The target was an HTH asnC-type domain-containing protein from Alphaproteobacteria.

Target sequence: MPAKRPPALDRIDVKILAALQRDGRSTIQKLAQTVGLSARACLERVRRLEAAGVIGGYQAVIELGRLSRPVNVFAEIVLERQANRGRFEKRLAAIDEVVECWEVSGTVDYVARFVCPDLAAYEELTTALIDDETLGVARIVSHVALRPVRRFSGYPASLLGQQLIKTK

Starting sequence of the 68-residue minibinder: SSIVEVLNLLGPIELRKSAPGVLEISSEDPYGQKVKFVRDKKGILKATVKAEPEIREKAEEVVRELNQ

Computed backbone of the complex, before any changes:
């Protein structure tokens, strides 16, 4: 197999990425003005970034708190054995209330964010997880989120342009 | 009220399997107040409470409700 390389990006590509993560509904005309291109050249670059998978998609940002009063809970999860990981991860992927989950380093195996209508629903879900002996869940430590302090608003520009920094 | 709602009055909620079929669910605040629920193999819930009277009453109510 040939050696795999990340897509080559230039300064304009990085500007496009930065602009789109601030406003994913920007028209090609507005984006082109922002980055200093013709509309045609800008469209071609955006298409290439999409085809290469650098732009993974576009999604609406839903302010769920304007619709209801959900609870957010950050759960630290410890499994009894590493052999349990496959079955546990498969089960977790089937639970819609688990909106994020990371395997992490340290004394716990996973950190997951649950979004539930209330704490009773959260309790039901986590109790079902630990009660299912086939999953091998030994412990769950739950941190109920009180308020958001800072929300994801995009990656820092230095990371988007990291290829450029490495070159002279 | 539920177990998690009572424990959330204190701090992070630890759910752990202390033995096959036995669950412990607990929380402790920075001042040493602690509530621990244990559900045994038969599903009987008990609480150990080191906390002010309001929290103790809530914990005892949960035990009565869930053991019915």
């Amino acid at each position: 197999m040939p050696a795999k390389r990340p897509p080559a990006l230039d300064r304009i590509d990085v500007k496009i990425l930065a602009a789109l993560q601030r406003d994913g509904r920007s028209t090609i005309q507005k984006l082109a003005q922002t980055v200093g291109l013709s509309a045609r050249a800008c469209l071609e670059r955006v298409r290439r970034l999409e085809a290469a998978g650098v732009i993974g998609g576009y999604q609406a940002v839903i302010e769920l708190g304007r619709l209801s009063r959900p609870v957010n809970v950050f759960a630290e999860i410890v499994l009894e054995r590493q052999a349990n990981r496959g079955r546990f991860e498969k089960r977790l992927a089937a639970i819609d209330e688990v909106v994020e989950c990371w395997e992490v380093s340290g004394t716990v195996d996973y950190v997951a964010r649950f979004v539930c209508p209330d704490l009773a629903a959260y309790e039901e879900l986590t109790t079902a997880l630990i009660d299912d002996e086939t999953l091998g869940v030994a412990r769950i430590v739950s941190h109920v989120a009180l308020r958001p302090v800072r929300r994801f608003s995009g990656y820092p520009a230095s990371l988007l342009g990291q290829q450029l920094i490495k070159t002279k | 009220s539920s177990i998690v709602e009572v424990l959330n009055l204190l701090g992070p909620i630890e759910l752990r399997k202390s033995a096959p079929g036995v669950l412990e669910i607990s929380s402790e605040d920075p001042y040493g107040q602690k509530v621990k629920f244990v559900r045994d193999k038969k599903g009987i819930l008990k609480a150990t409470v080191k906390a002010e009277p309001e929290i103790r009453e809530k914990a005892e109510e949960v035990v009565r409700e869930l053991n019915q």

However plausible they seem, the structures and binding effects described here were all computed, and none was measured.

Phenylalanine in place of Ile25, on the binder's second strand, made predicted binding much stronger. The isoleucine had no lasting contact with the target, and the ring only grazed the target's Thr127. Elsewhere, binder Ser2 settled against target Ala120, and binder Ile13 against target Ser142. The larger side chain may have adjusted how the binder sat, but its own slight contact hardly explained so large a gain. This became the best design so far.

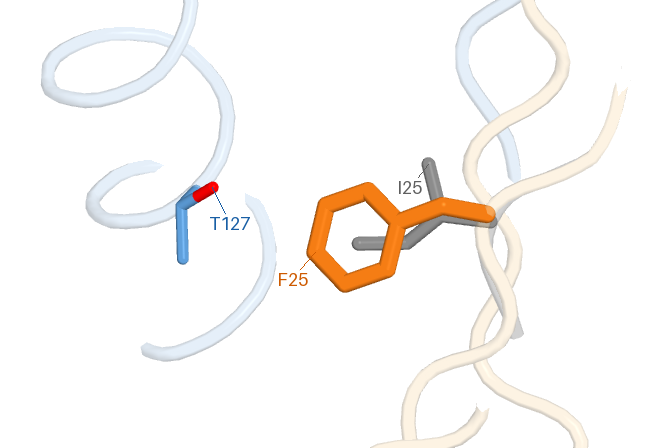
Phenylalanine in place of Ile25 near target Thr127, with the old side chain gray, the new one orange and the target blue. Only one of the repeated predictions is pictured each time, with dashes for its possible hydrogen bonds; some don't hold up in repeat predictions, and the text doesn't count them.

The next design modelled histidine in place of Asn8, in the binder's first helix, and it appeared to leave binding essentially unaffected. Both side chains lay against the target's Leu119 and Val144. The imidazole presumably covered this hydrophobic patch about as well as the amide had, and Asn8 stayed.

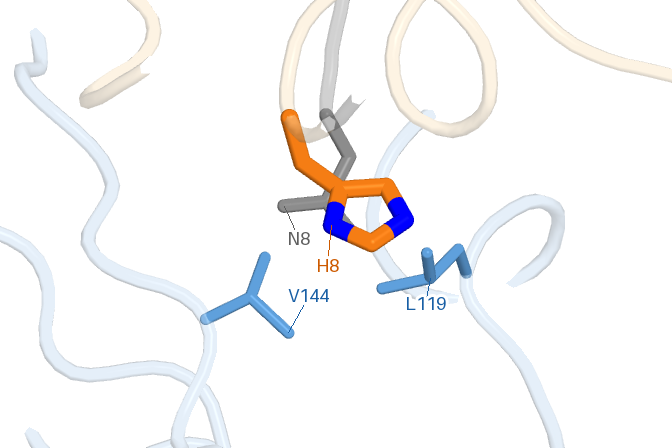
Histidine in place of Asn8, with target Leu119 and Val144.

The design with arginine in place of Leu66, in the binder's second helix, looked like a better binder in the prediction than the best design so far. Leucine had made no consistent contact with the target, whereas arginine formed a salt bridge with the target's Glu123. A long, positively charged side chain seemed able to reach a carboxylate to which leucine had nothing to offer. Arg66 was carried forward along with Phe25.

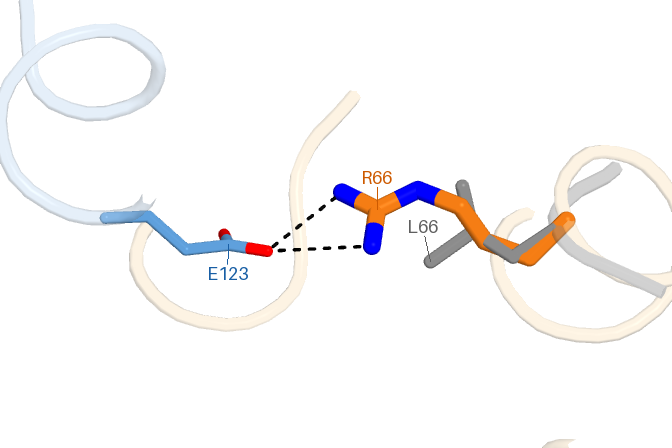
Arginine in place of Leu66, with target Glu123.

With serine in place of Glu5, in the binder's first helix, predicted binding stayed about where it was. Glutamate had rested against the target's Leu119, which the shorter serine only brushed, and the hydrogen bond from binder Ser2 to target Glu123 disappeared. Neither interaction seemed to count for much in this setting. The replacement was not kept.

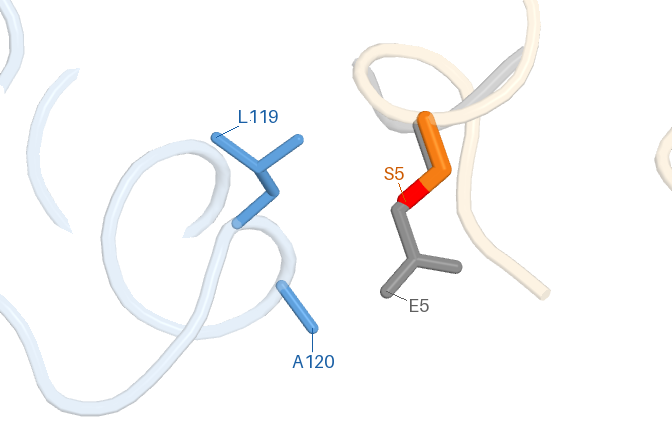
Serine in place of Glu5, with target Leu119 and Ala120.

As for tryptophan in place of Lys17, on the binder's first strand, that design was predicted to bind far more loosely. Lysine had formed salt bridges with the target's Glu80 and Glu133, lain along Ile130 and Glu133, and paired its backbone with that of Ala138. Tryptophan still touched target Ile130, reached Asp131 and hydrogen-bonded to the backbone of Val137, but the salt bridges and the backbone pairing were gone. A bulky neutral ring was probably a poor exchange for a positive charge among these acidic residues, and Lys17 stayed.

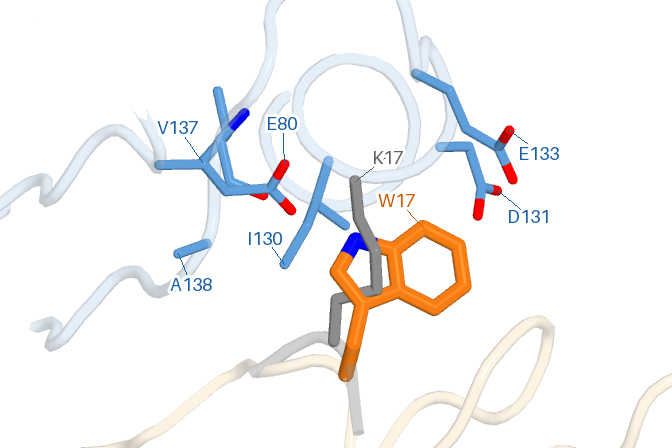
Tryptophan in place of Lys17, with target Glu80, Ile130, Asp131, Glu133, Val137 and Ala138.

The design with arginine in place of Val4, in the binder's first helix, was expected to bind much less strongly. Valine had nestled against the target's Leu119 and Glu123, with its backbone hydrogen-bonded to that glutamate. The arginine could not be placed reliably, so there were no new contacts to explain the loss. Having an acidic target residue nearby was evidently not enough to make a positive charge useful here.

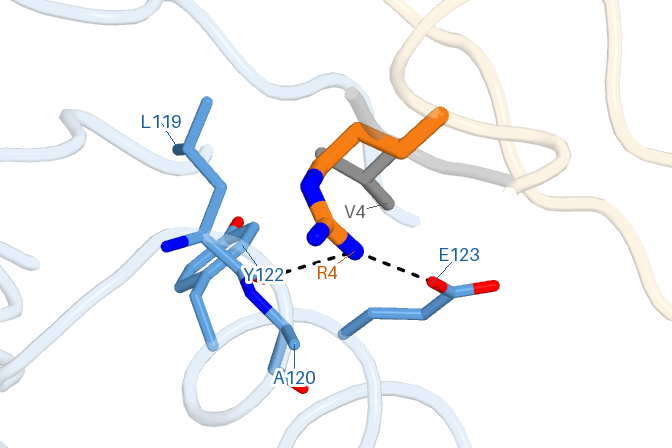
Arginine in place of Val4, with target Leu119, Ala120, Tyr122 and Glu123.

Tyrosine in place of Arg39, on the binder's third strand, made predicted binding weaker. Arginine had formed a salt bridge with the target's Asp131, while tyrosine found no regular partner on the target. Losing the charge pair was the simplest explanation, and Arg39 was retained.

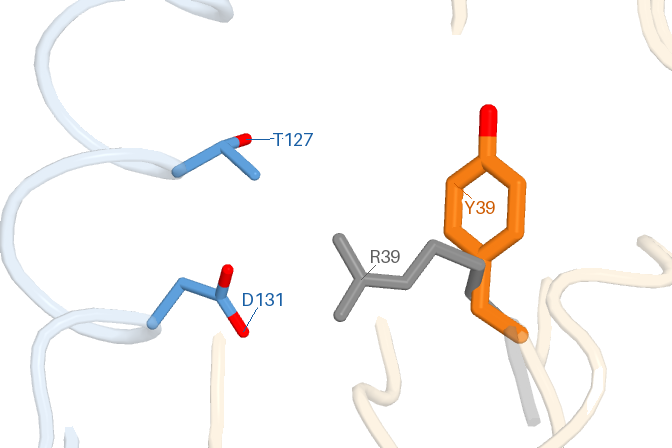
Tyrosine in place of Arg39, with target Thr127 and Asp131.

When arginine was modelled in place of the binder's Lys17, it appeared to leave binding much as it was. It preserved the salt bridge to target Glu133, the contacts with Ile130 and Glu133, and the backbone pairing with Ala138. It gave up the bridge to target Glu80 but hydrogen-bonded to the backbones of Ile130 and Val137. Set beside the tryptophan result, this suggested that the site suited a long, flexible cation that left the strand pairing intact. With nothing gained, lysine remained.

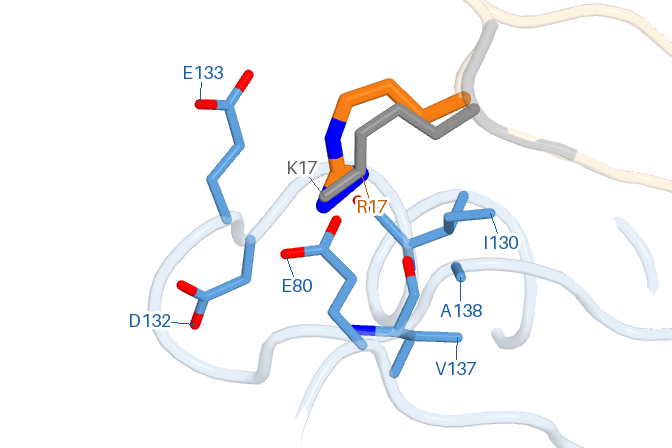
Arginine in place of Lys17, with target Glu80, Ile130, Asp132, Glu133, Val137 and Ala138.

The design with asparagine in place of Leu23, on the binder's second strand, looked like a worse binder in the model than the best design so far. Leucine had leaned on the target's Ile130. Asparagine hydrogen-bonded to target Asp131 instead, and binder Arg39 lost its salt bridge to that same aspartate. The new bond apparently did not repay the loss of both hydrophobic contact and charge pairing.

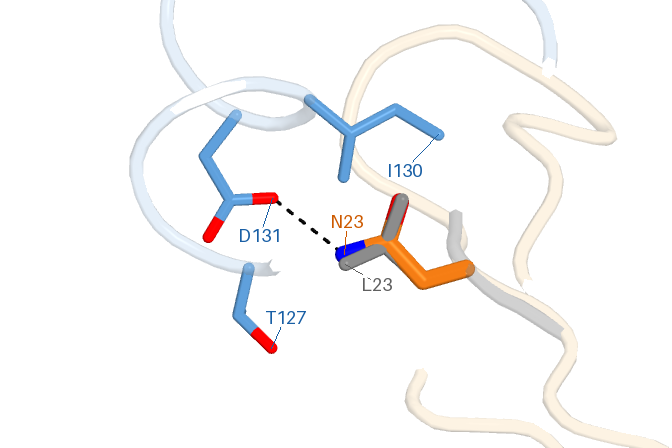
Asparagine in place of Leu23, with target Thr127, Ile130 and Asp131.

With tryptophan in place of the binder's Val4, predicted binding went down sharply. The indole lay against the target's Tyr122 and Glu123, without valine's contact with Leu119 or its backbone hydrogen bond to Glu123. Its neighbours suffered too: binder Ser2 let go of target Ala120 and Glu123, and the backbone of binder Ile3 lost its hydrogen bond to Glu123. The broad fused ring seemed to have pried the start of the helix away from the target.

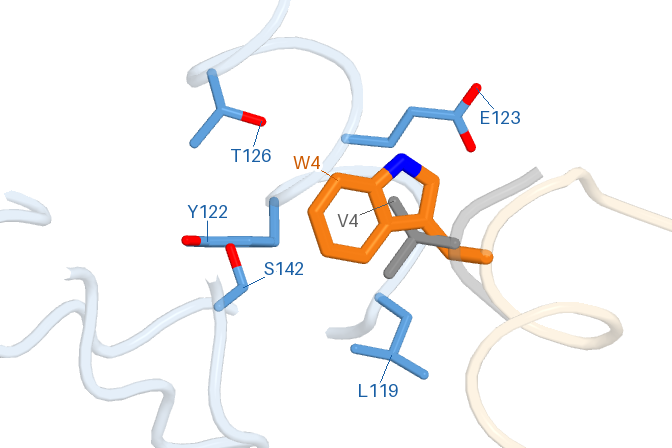
Tryptophan in place of Val4, with target Leu119, Tyr122, Glu123, Thr126 and Ser142.

As for leucine in place of the binder's Asn8, the prediction was for looser binding. Leucine stayed in touch with the target's Val144 but no longer met Leu119. Asparagine and histidine, which both end in flat polar groups, had each spanned the pair, so shape may have mattered more than hydrophobicity on this patch.

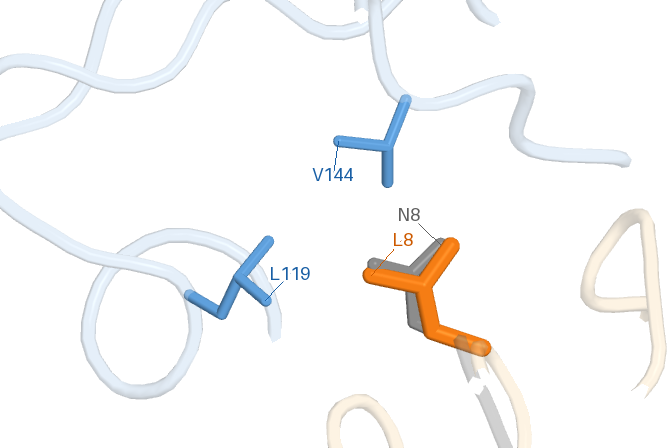
Leucine in place of Asn8, with target Leu119 and Val144.

The design with glutamine in place of the binder's Arg66 was expected to bind less strongly. The salt bridge to the target's Glu123 dwindled to a glancing contact, and binder Ile3 no longer rested against that glutamate. Glutamine is polar and fairly long but neutral, which pointed to charge as a large part of what arginine had contributed.

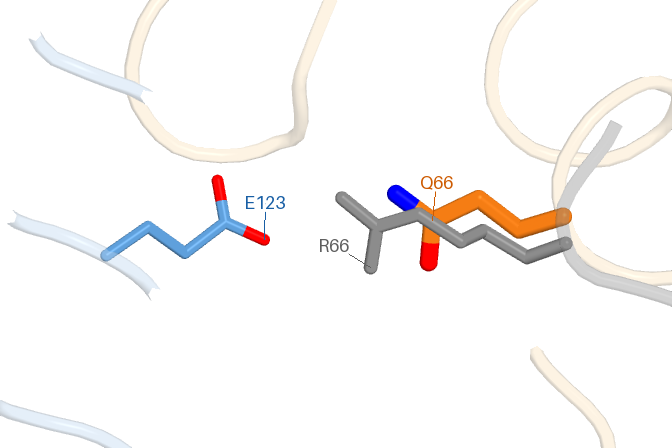
Glutamine in place of Arg66, with target Glu123.

Tyrosine in place of the binder's Leu23 weakened predicted binding. The ring maintained contact with the target's Ile130, and it both touched and hydrogen-bonded to Asp131, while farther off binder Asn8 lost contact with target Leu119. The local contacts alone did not account for the decline. Accommodating the ring may have shifted the binder at some cost elsewhere, and Leu23 stayed.

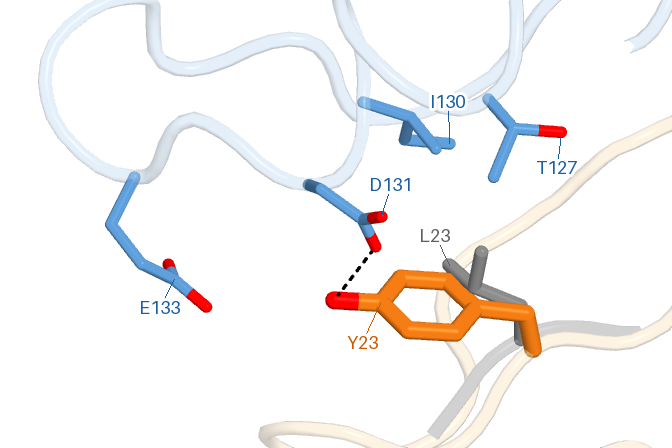
Tyrosine in place of Leu23, with target Thr127, Ile130, Asp131 and Glu133.

Another design modelled glutamine in place of Pro20, in the loop between the binder's first and second strands, and it appeared to impair binding. Proline had only skimmed the target's Glu133, and glutamine made no persistent contact. Nearby, binder Lys17 lost its salt bridge to target Glu80 and gained a hydrogen bond to the backbone of Ile130. Since proline restricts the backbone, it may have held the loop in a shape that positioned the lysine well.

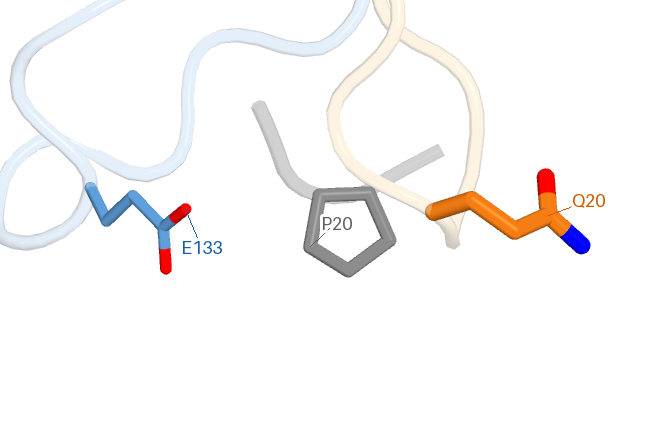
Glutamine in place of Pro20, with target Glu133.

The design with leucine in place of the binder's Arg39 looked, as computed, like a poorer binder than the best design so far. Like tyrosine before it, leucine lost the salt bridge to the target's Asp131 and established nothing in return. An aromatic and an aliphatic side chain had now fared alike, strengthening the inference that the positive charge mattered.

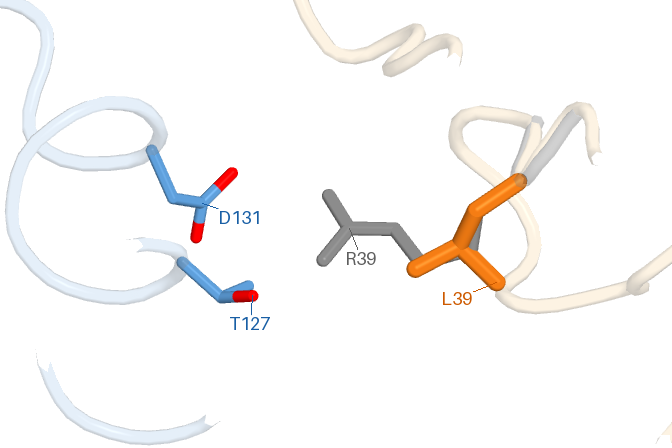
Leucine in place of Arg39, with target Thr127 and Asp131.

With asparagine in place of the binder's Arg66, predicted binding fell. The salt bridge to the target's Glu123 vanished, and this amide, shorter than glutamine, had no sustained contact with the target. It presumably lacked both the charge and the reach, so Arg66 was retained.

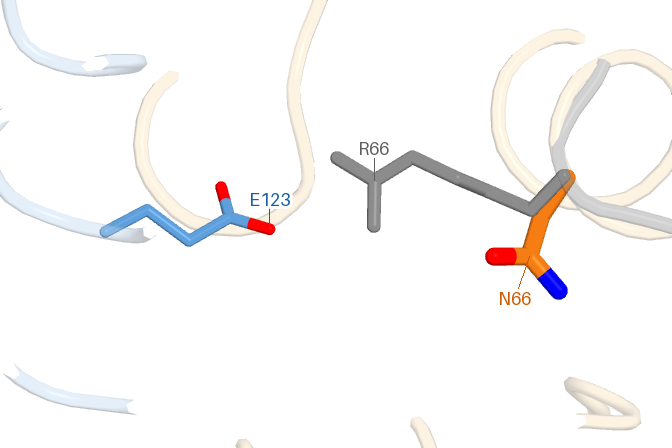
Asparagine in place of Arg66, with target Glu123.

As for tyrosine in place of the binder's Val4, that design was predicted to bind more tightly. Like tryptophan, tyrosine left the target's Leu119 and lay against Tyr122 and Glu123, but it preserved the backbone hydrogen bond to Glu123 and added a hydrogen bond to Thr126. Binder Lys17 no longer lay snugly against target Glu133, though their salt bridge survived. The narrower, hydroxyl-tipped ring seemed to reach a new partner without unseating the start of the helix. Tyr4 joined Phe25 and Arg66 in the best design so far.

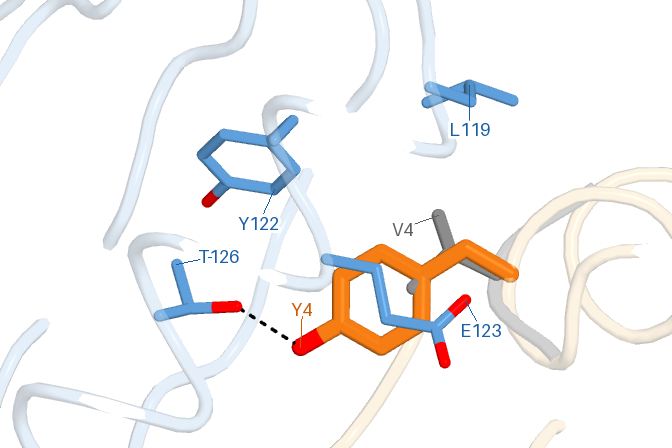
Tyrosine in place of Val4, with target Leu119, Tyr122, Glu123 and Thr126.

The design with tyrosine in place of the binder's Leu23, now alongside Tyr4, was expected to bind less strongly. The ring again met the target's Ile130 and Asp131, this time hydrogen-bonding to both Asp131 and Glu133, and nothing was lost elsewhere. The contacts therefore did not explain the result, and the earlier loss at binder Asn8 was unlikely to be the whole story. Crowding, or the cost of stripping water from the carboxylates, could have applied in both designs.

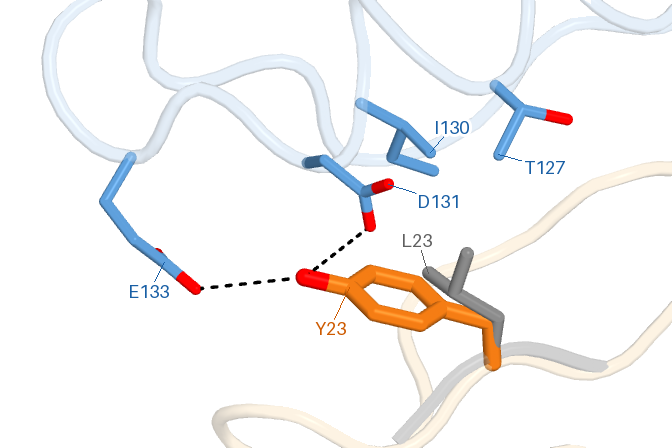
Tyrosine in place of Leu23, with target Thr127, Ile130, Asp131 and Glu133.

Valine in place of the binder's Leu23 made no real difference to predicted binding. It rested against the target's Ile130 as leucine had, and binder Leu15 picked up a packing contact with target Ile140. A modest aliphatic side chain appeared sufficient here, and the replacement was not carried forward.

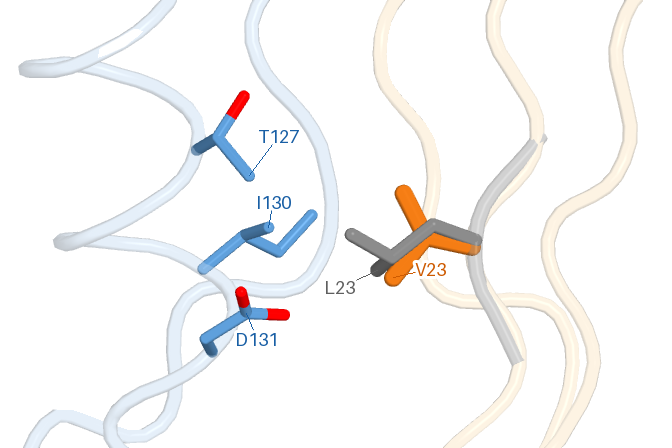
Valine in place of Leu23, with target Thr127, Ile130 and Asp131.

The best design overall had tyrosine in place of Val4, phenylalanine in place of Ile25 and arginine in place of Leu66. It was predicted to bind far better than the starting design, and its interface was modelled with confidence.

Final sequence: SSIYEVLNLLGPIELRKSAPGVLEFSSEDPYGQKVKFVRDKKGILKATVKAEPEIREKAEEVVRERNQ

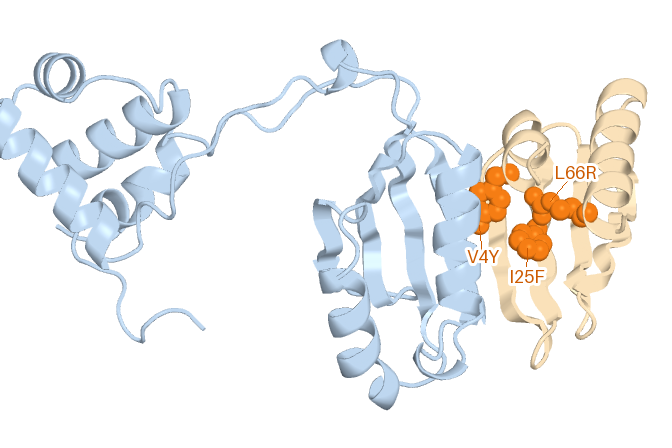
The whole final complex, with the target pale blue, the binder pale orange and the side chains that differ from the start as orange spheres.

The predictions favored a binder whose first strand paired with a strand of the target, through backbone hydrogen bonds from binder Ile13, Leu15 and Lys17 to target Ser142, Ile140 and Ala138, respectively. Around that pairing, they favored long, positively charged side chains facing the target's acidic residues: lysine or arginine at binder position 17 for Glu133, arginine at 39 for Asp131, and arginine at 66 for Glu123. Every neutral residue tried at those positions was predicted to bind less well.

The other binder positions seemed to depend more on shape. At 4, the models preferred tyrosine, which reached target Tyr122 and Thr126 while the start of the helix stayed bonded to Glu123. At 25 they strongly preferred phenylalanine to isoleucine, for reasons the contacts left unclear. They also favored leucine or valine at 23 against target Ile130, asparagine or histidine at 8 across target Leu119 and Val144, and proline at 20, while position 5 accepted serine as readily as glutamate.

The choices to avoid, on these predictions, were above all tryptophan or arginine at 4 and tryptophan at 17, followed by loss of the charge at 39 or 66, asparagine or tyrosine at 23, leucine at 8 and glutamine at 20. An added hydrogen bond or a larger ring was no guarantee of stronger predicted binding, and the replacements that helped all left the existing salt bridges and backbone bonds in place.